Client: What is the target, and where does the binder sit?

Consultant: It is mitochondrial cardiolipin hydrolase from Panheteroptera, possibly just one domain. The site combines a helical surface bearing acidic side chains, a largely hydrophobic pocket between helix and strands, and neighbouring loops. All structures and binding outcomes here come from computational prediction, not measurement.

Client: Here is the target sequence: MCYKVDCPYRKLRYLLDILDSCEQTLDVCIHLLTSVEIANSIVGAHKRGARVRVICDNEMSTNKGSQVRYIYENGVEVRIPLLNYHMHSKIAIVDGKKVMTGSVNWTVQGMYGNWDNLVVTSQKDIVQDAMDTFNYIWDDPLTSKFL

And here is the starting nanobody: QVQLVESGGGLVQAGGSLRLSCAVSGRTPGVGAMGWFRQAPGKEREFVAGISRSGRISYVADSAKGRFTISRDNAKNSVYLQMDSLKPEDTALYYCAAEVFHFGVFSLDEDEIDYWGQGTQVTVSS

This is the structural model for those sequences.
Amino acid sequence: MCYKVDCPYRKLRYLLDILDSCEQTLDVCIHLLTSVEIANSIVGAHKRGARVRVICDNEMSTNKGSQVRYIYENGVEVRIPLLNYHMHSKIAIVDGKKVMTGSVNWTVQGMYGNWDNLVVTSQKDIVQDAMDTFNYIWDDPLTSKFL
Amino acid sequence: QVQLVESGGGLVQAGGSLRLSCAVSGRTPGVGAMGWFRQAPGKEREFVAGISRSGRISYVADSAKGRFTISRDNAKNSVYLQMDSLKPEDTALYYCAAEVFHFGVFSLDEDEIDYWGQGTQVTVSS
């Protein structure tokens, strides 16, 4: 449909292609998920046999248009932190090798503070830090299973 | 409940060194990024340094770059600020700060800080 280099639709396709490339694990921490396309890519990874884990903001998980119940009902593990501290991040960790993030104020380099831009990195320290943080939150006693 | 207790402040001559410590006590699950802010008399509180939960990523503000080093020892639940080549302009009340459930190093926005210490005074004389 859109063939221009700067087409805004190309960002969505790029994001979906990265999610669809997942072979082993997909860890997603997201504030609000309303995109059916992104939800289908997450469920698709699960159906291909990857270990898929989703952390979603407590308040936003039941918001109108949220795809979190759809994802949960398709067998994906979903957890909700009850700490009432905001997860403004849109983060996906693909196969433990690649971090895909939206606007996050990652001050190591300042370059990841673009809230309107998609950033993808395989830098070892950033990926490992993201995995450590995801697991820390996932395993926290106050991170409740979605029901 | 998380509590942050700073120590290591004091009076030092210009060019000298101090090491600030921040001990984390209480229930620690959920505490992620940590850092230091400072406030000089008559000025707004400003960011000094931050470090991620894992300690793999850190950042020091431009005013302190090359002079201050932040580090973390998770086994001791402590964060440290090594301050070298101190200047009179570094005179301030230094606060330890923590953000719960935060990816990366920290937030630069004071309104997103979940826990604050009471502060430790650093005074650099000429």

Numbering runs sequentially along each chain, not by an antibody scheme. What does the binder mutation V100H do?

Consultant: V100, in CDR3, rests against target Y85. Predicted affinity decreases with histidine. It still touches Y85, but the pose shifts and binder F101 and F103 each lose some packing, suggesting that the ring is awkward to accommodate.

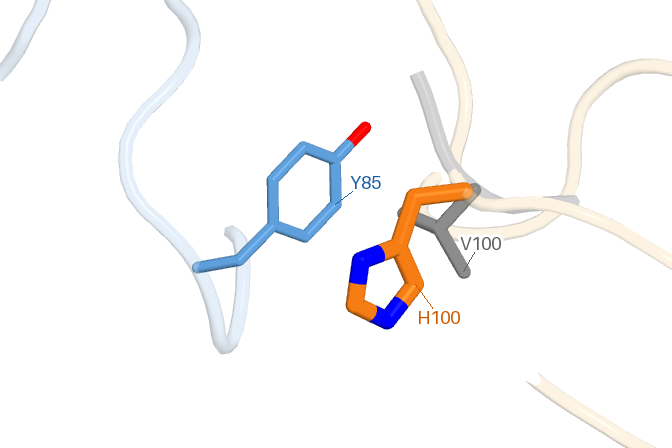
V100H beside target Y85, with the old binder laid onto the new pose, the old side chain gray, the new one orange and the target residue blue. Throughout, dashed lines are the polar contacts of just the one model drawn; only those that persist from model to model count as bonds in the text.

Client: What about G30S with V100P?

Consultant: The backbone of G30, in CDR1, hydrogen-bonds to target Y136 and D140, while V100 touches target Y85. The pair is predicted to weaken binding, and no reliable pose emerges. Both mutations restrict the backbone, which might distort the loops, but their effects cannot be separated.

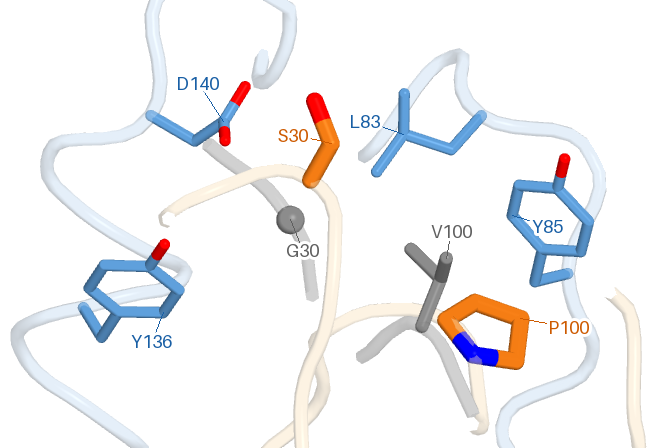
G30S and V100P laid onto the earlier pose, with target L83, Y85, Y136 and D140.

Client: And S54Y with Y115F?

Consultant: S54, in CDR2, hydrogen-bonds to target D129 and touches D132; Y115, in CDR3, hydrogen-bonds to target Y85. Predicted affinity decreases sharply, leaving the binder's placement uncertain. Crowding at 54 or the missing hydroxyl at 115 could be responsible.

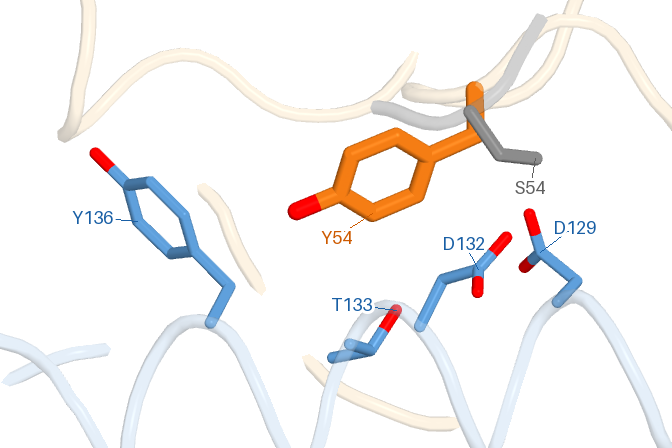
S54Y with target D129, D132, T133 and Y136.

Client: How does F101K with L108I fare?

Consultant: Both lie in CDR3. F101 contacts target P81, M87 and I137, whereas L108 has no consistent partner. Predicted affinity increases, making this the best design so far. Neither new residue steadily touches the target. The pose shifts: binder R53 gains a hydrogen bond to target T133, binder H102 meets target Y136, and binder D114 and Y115 leave target Y85. The benefit may come from this repositioning, and neither mutation can be credited alone.

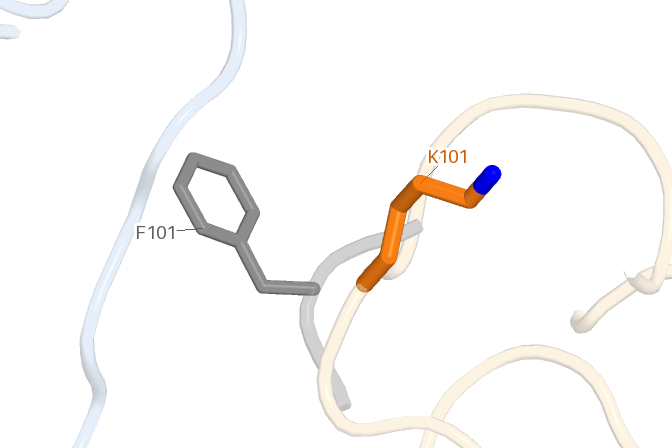
F101K, with the old binder laid onto the new pose and no target residue near enough to draw.

Client: Carrying both forward, what does P29L do?

Consultant: P29, in CDR1, only grazes target Y85, Y136 and D140. Leucine is predicted to strengthen binding and is kept. It nestles against target L83, I137, D140 and L142, while the backbone of binder V100 gains a hydrogen bond to target Y85. The longer side chain probably fills a mostly hydrophobic patch beyond proline's reach.

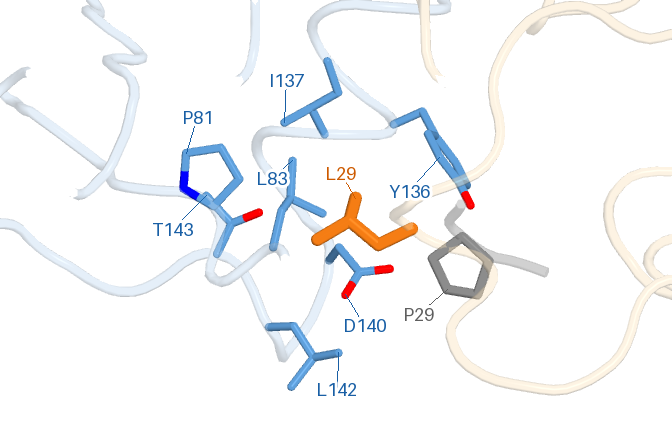
P29L with target residues including L83, I137, D140 and L142.

Client: What happens with F103H?

Consultant: F103, in CDR3, occupies the pocket lined by target C29, S89, I91, A130, T133, F134 and I137. Histidine is predicted to weaken binding greatly, and yields no dependable pose. A smaller, polar ring is probably costly to bury in such nonpolar surroundings.

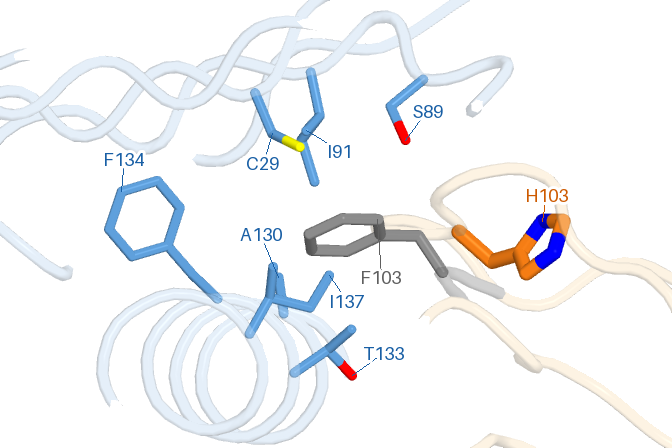
F103H with target residues including C29, I91, F134 and I137.

Client: And V31S together with R53Y?

Consultant: V31, in CDR1, has no stable contact, while R53, in CDR2, lies against target T133 and Y136. Predicted affinity decreases steeply. In a shifted pose, S31 touches target Y136, and Y53 meets target D132, T133 and Y136. The rigid ring may displace the binder, though losing valine could also unsettle CDR1.

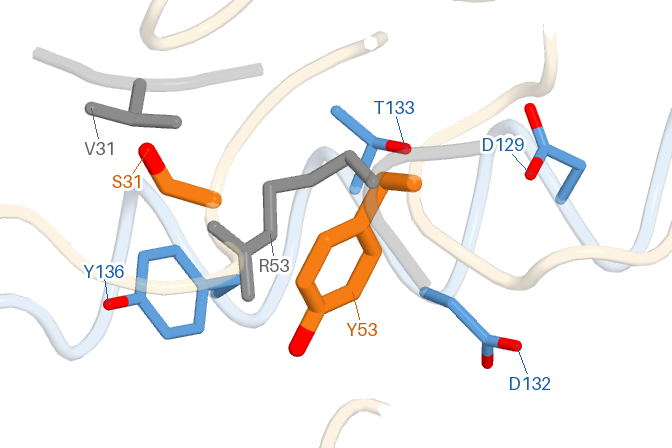
R53Y and V31S with target D129, D132, T133 and Y136.

Client: What about I57V?

Consultant: I57, in CDR2, leans on target I126 and D129. The variant shows a large decrease in predicted affinity. Valine touches target D125 and D129 but misses I126, so isoleucine's extra carbon seems to supply an important hydrophobic contact.

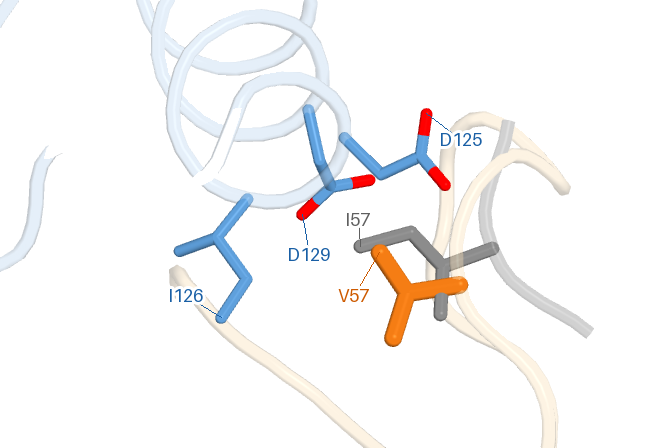
I57V with target D125, I126 and D129.

Client: What does S54A do?

Consultant: S54 hydrogen-bonds to target D129 and sits against both D129 and D132. Predicted affinity is essentially unchanged, and serine stays. Alanine touches only D129, while the backbone of binder R56 gains a hydrogen bond to that aspartate. The hydroxyl appears dispensable, perhaps because this new bond compensates.

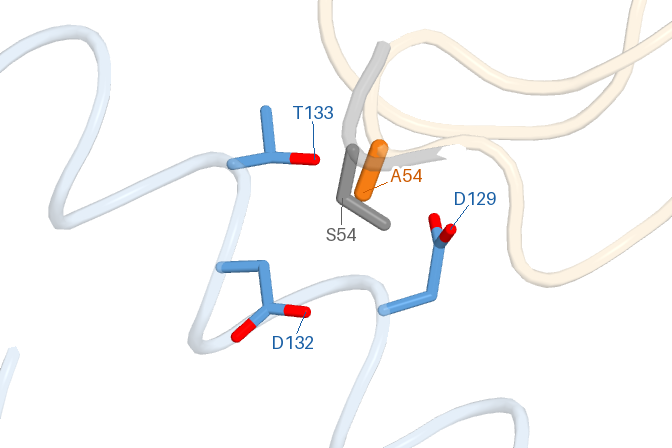
S54A with target D129, D132 and T133.

Client: And S54D with V100D?

Consultant: S54 adjoins target D129 and D132; V100 meets target Y85 through packing and a backbone hydrogen bond. These mutations are predicted to weaken binding severely, with no trustworthy pose. Repulsion between D54 and the target aspartates is plausible, as is a cost for putting charge against Y85.

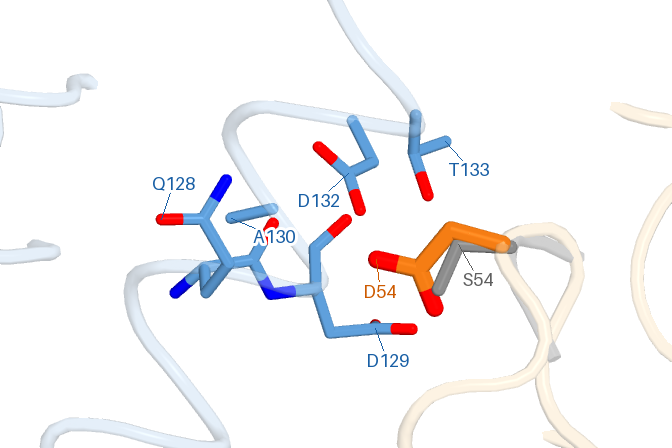
S54D laid onto the earlier pose, with target Q128, D129, A130, D132 and T133.

Client: How about G55H with R56T?

Consultant: In CDR2, G55 has no regular partner, while R56 runs along target Q128, D129 and D132, forming a salt bridge with D132. Predicted affinity decreases greatly, and the binding geometry is unresolved. Threonine cannot replace that salt bridge, but losing a flexible glycine may also matter.

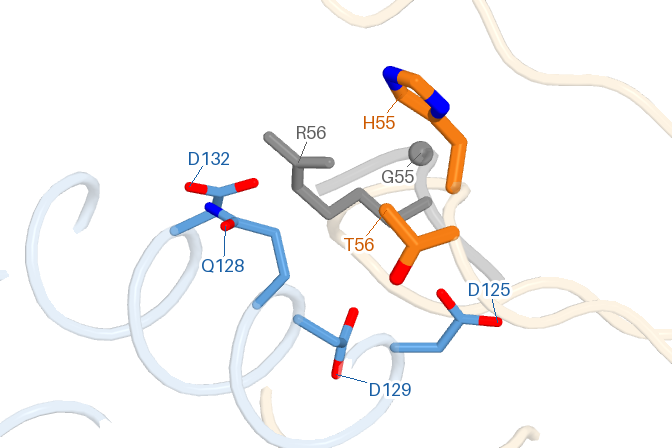
R56T and G55H with target D125, Q128, D129 and D132.

Client: What happens with R53L?

Consultant: R53 contacts target T133 and Y136. Predicted affinity increases, so this variant becomes the best design so far. Leucine touches just Y136, which binder framework residue N74 now also reaches. A compact hydrophobic side chain may suit that aromatic ring better than a long, charged one.

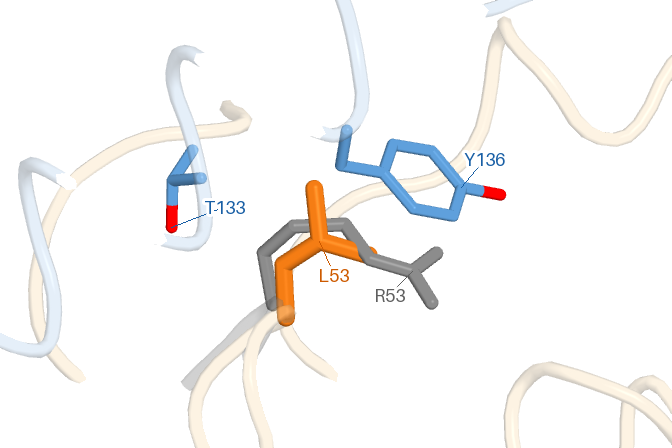
R53L with target T133 and Y136.

Client: What does V100H do in this background?

Consultant: V100 still has its packing and backbone hydrogen bond with target Y85. Here histidine is predicted to weaken binding sharply. It keeps the packing but loses the bond, the pose moves, and binder L29 and H102 lose target I137. As before, the ring appears to disturb contacts well beyond its own.

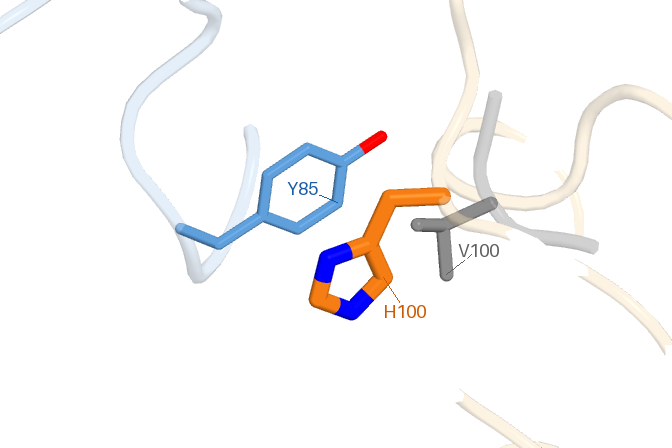
V100H with target Y85.

Client: And L53I?

Consultant: L53 rests on target Y136. Predicted affinity decreases. Isoleucine keeps that contact and adds target T133. Branching nearer the backbone may fit less comfortably, though the contacts alone do not explain the loss.

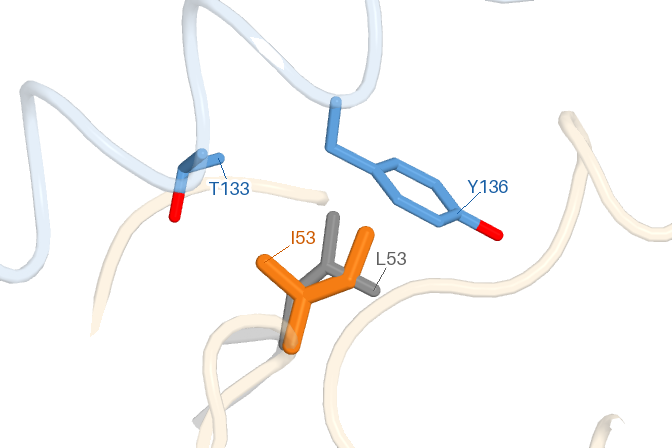
L53I with target T133 and Y136.

Client: What about L53F?

Consultant: This replaces the same leucine on target Y136, and is predicted to weaken binding. Phenylalanine touches target T133 and Y136, while binder S54 loses target D132. The ring may nudge CDR2, suggesting that shape matters here as well as hydrophobicity.

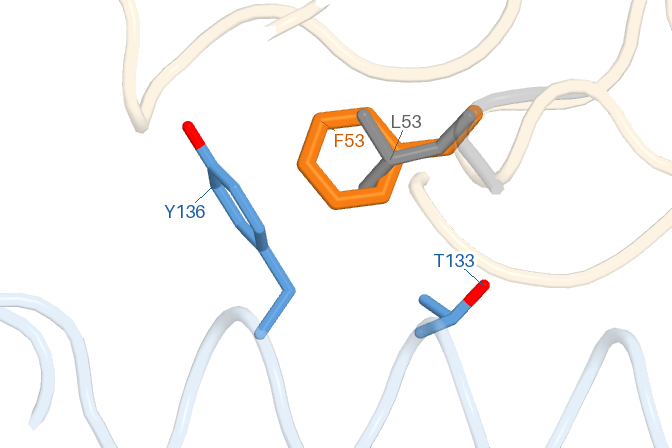
L53F with target T133 and Y136.

Client: How does S54R fare?

Consultant: S54 sits by target D129 and D132, hydrogen-bonding to the former. Predicted affinity decreases dramatically. Arginine reaches target D132, T133 and Y136 but abandons D129, and binder N74 loses target Y136. Since alanine is tolerated, bulk is the likely problem, despite the complementary charge.

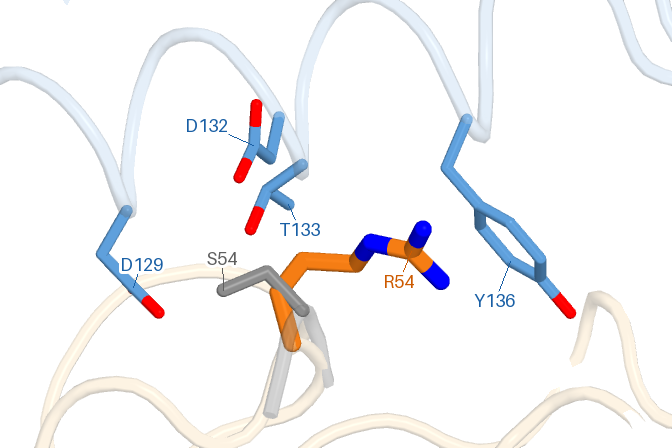
S54R with target D129, D132, T133 and Y136.

Client: And L29F with G30Y?

Consultant: L29 now contacts target P81, L83, I137, D140 and L142, and the G30 backbone hydrogen-bonds to target Y85. Together the mutations are predicted to weaken binding. F29 trades target P81 for Y136, Y30 touches target L83 without the backbone bond, and binder R27 loses its hydrogen bond to target N84. The added rings may crowd CDR1, though either could dominate.

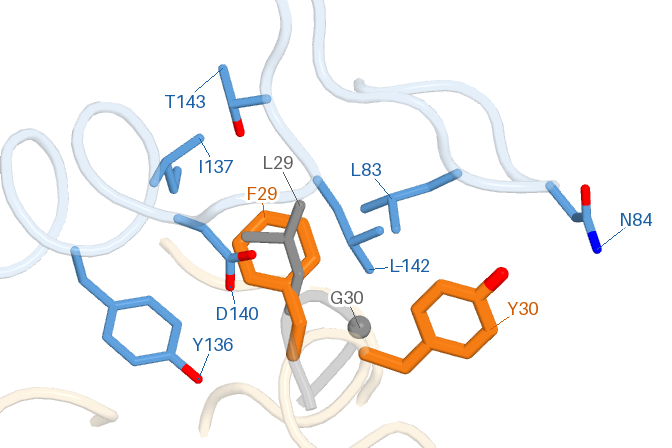
L29F and G30Y with target residues including L83, N84, Y136 and L142.

Client: What about L29Y with V100I?

Consultant: L29 fills that same patch, and V100 lies against target Y85. Predicted affinity decreases. Y29 also swaps target P81 for Y136 and adds a hydrogen bond to target T143, while binder N74 loses target Y136. I100 preserves valine's contacts. An aromatic residue may fit 29 less well, but neither variant isolates that effect.

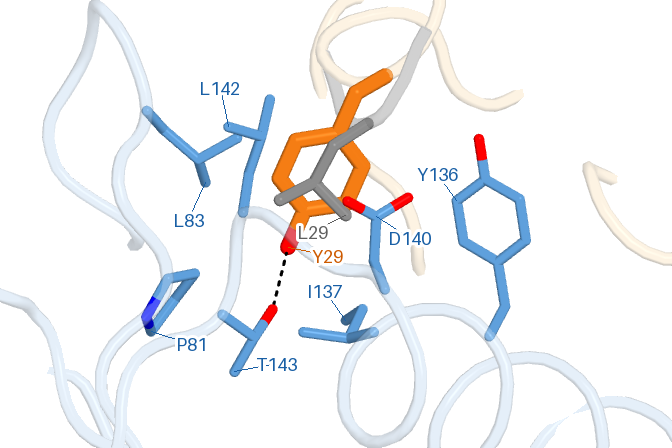
L29Y with target residues including P81, L83, Y136 and T143.

Client: Which design is best overall?

Consultant: The one carrying P29L, R53L, F101K and L108I. Its predicted affinity is far higher than the starting nanobody's, and its interface is modelled with confidence. Its sequence is: QVQLVESGGGLVQAGGSLRLSCAVSGRTLGVGAMGWFRQAPGKEREFVAGISLSGRISYVADSAKGRFTISRDNAKNSVYLQMDSLKPEDTALYYCAAEVKHFGVFSIDEDEIDYWGQGTQVTVSS

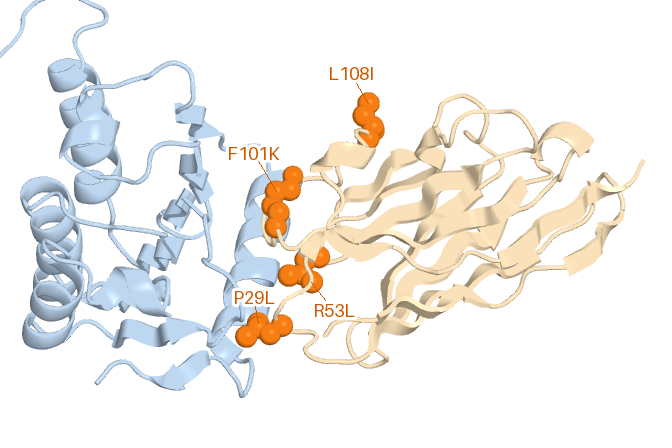
The whole final complex, with the target pale blue, the binder pale orange and side chains that differ from the start as orange spheres.

Client: So what does this target want from a binder?

Consultant: The predictions favor hydrophobic side chains of particular shapes: phenylalanine at 103 in the pocket around target I91 and F134, leucine at 29 against target L83, I137 and L142, leucine at 53 on target Y136, and isoleucine at 57 reaching target I126. Valine suits 100, beside target Y85. Facing target D129 and D132, they favor a small residue at 54, serine or alanine, and probably arginine at 56, although that is changed only alongside G55. Binder S52 also hydrogen-bonds to target D129 but is never varied. Binder K101 and I108 are favored as a pair, without steady contacts of their own.

The predictions argue against histidine at 100 or 103, bulk at 54, shortening 57, and replacing leucine at 53 with isoleucine or phenylalanine. Less certainly, because the evidence comes from paired mutations, they disfavor aromatic residues at 29, replacing glycine at 30, and aspartate at 54 or 100.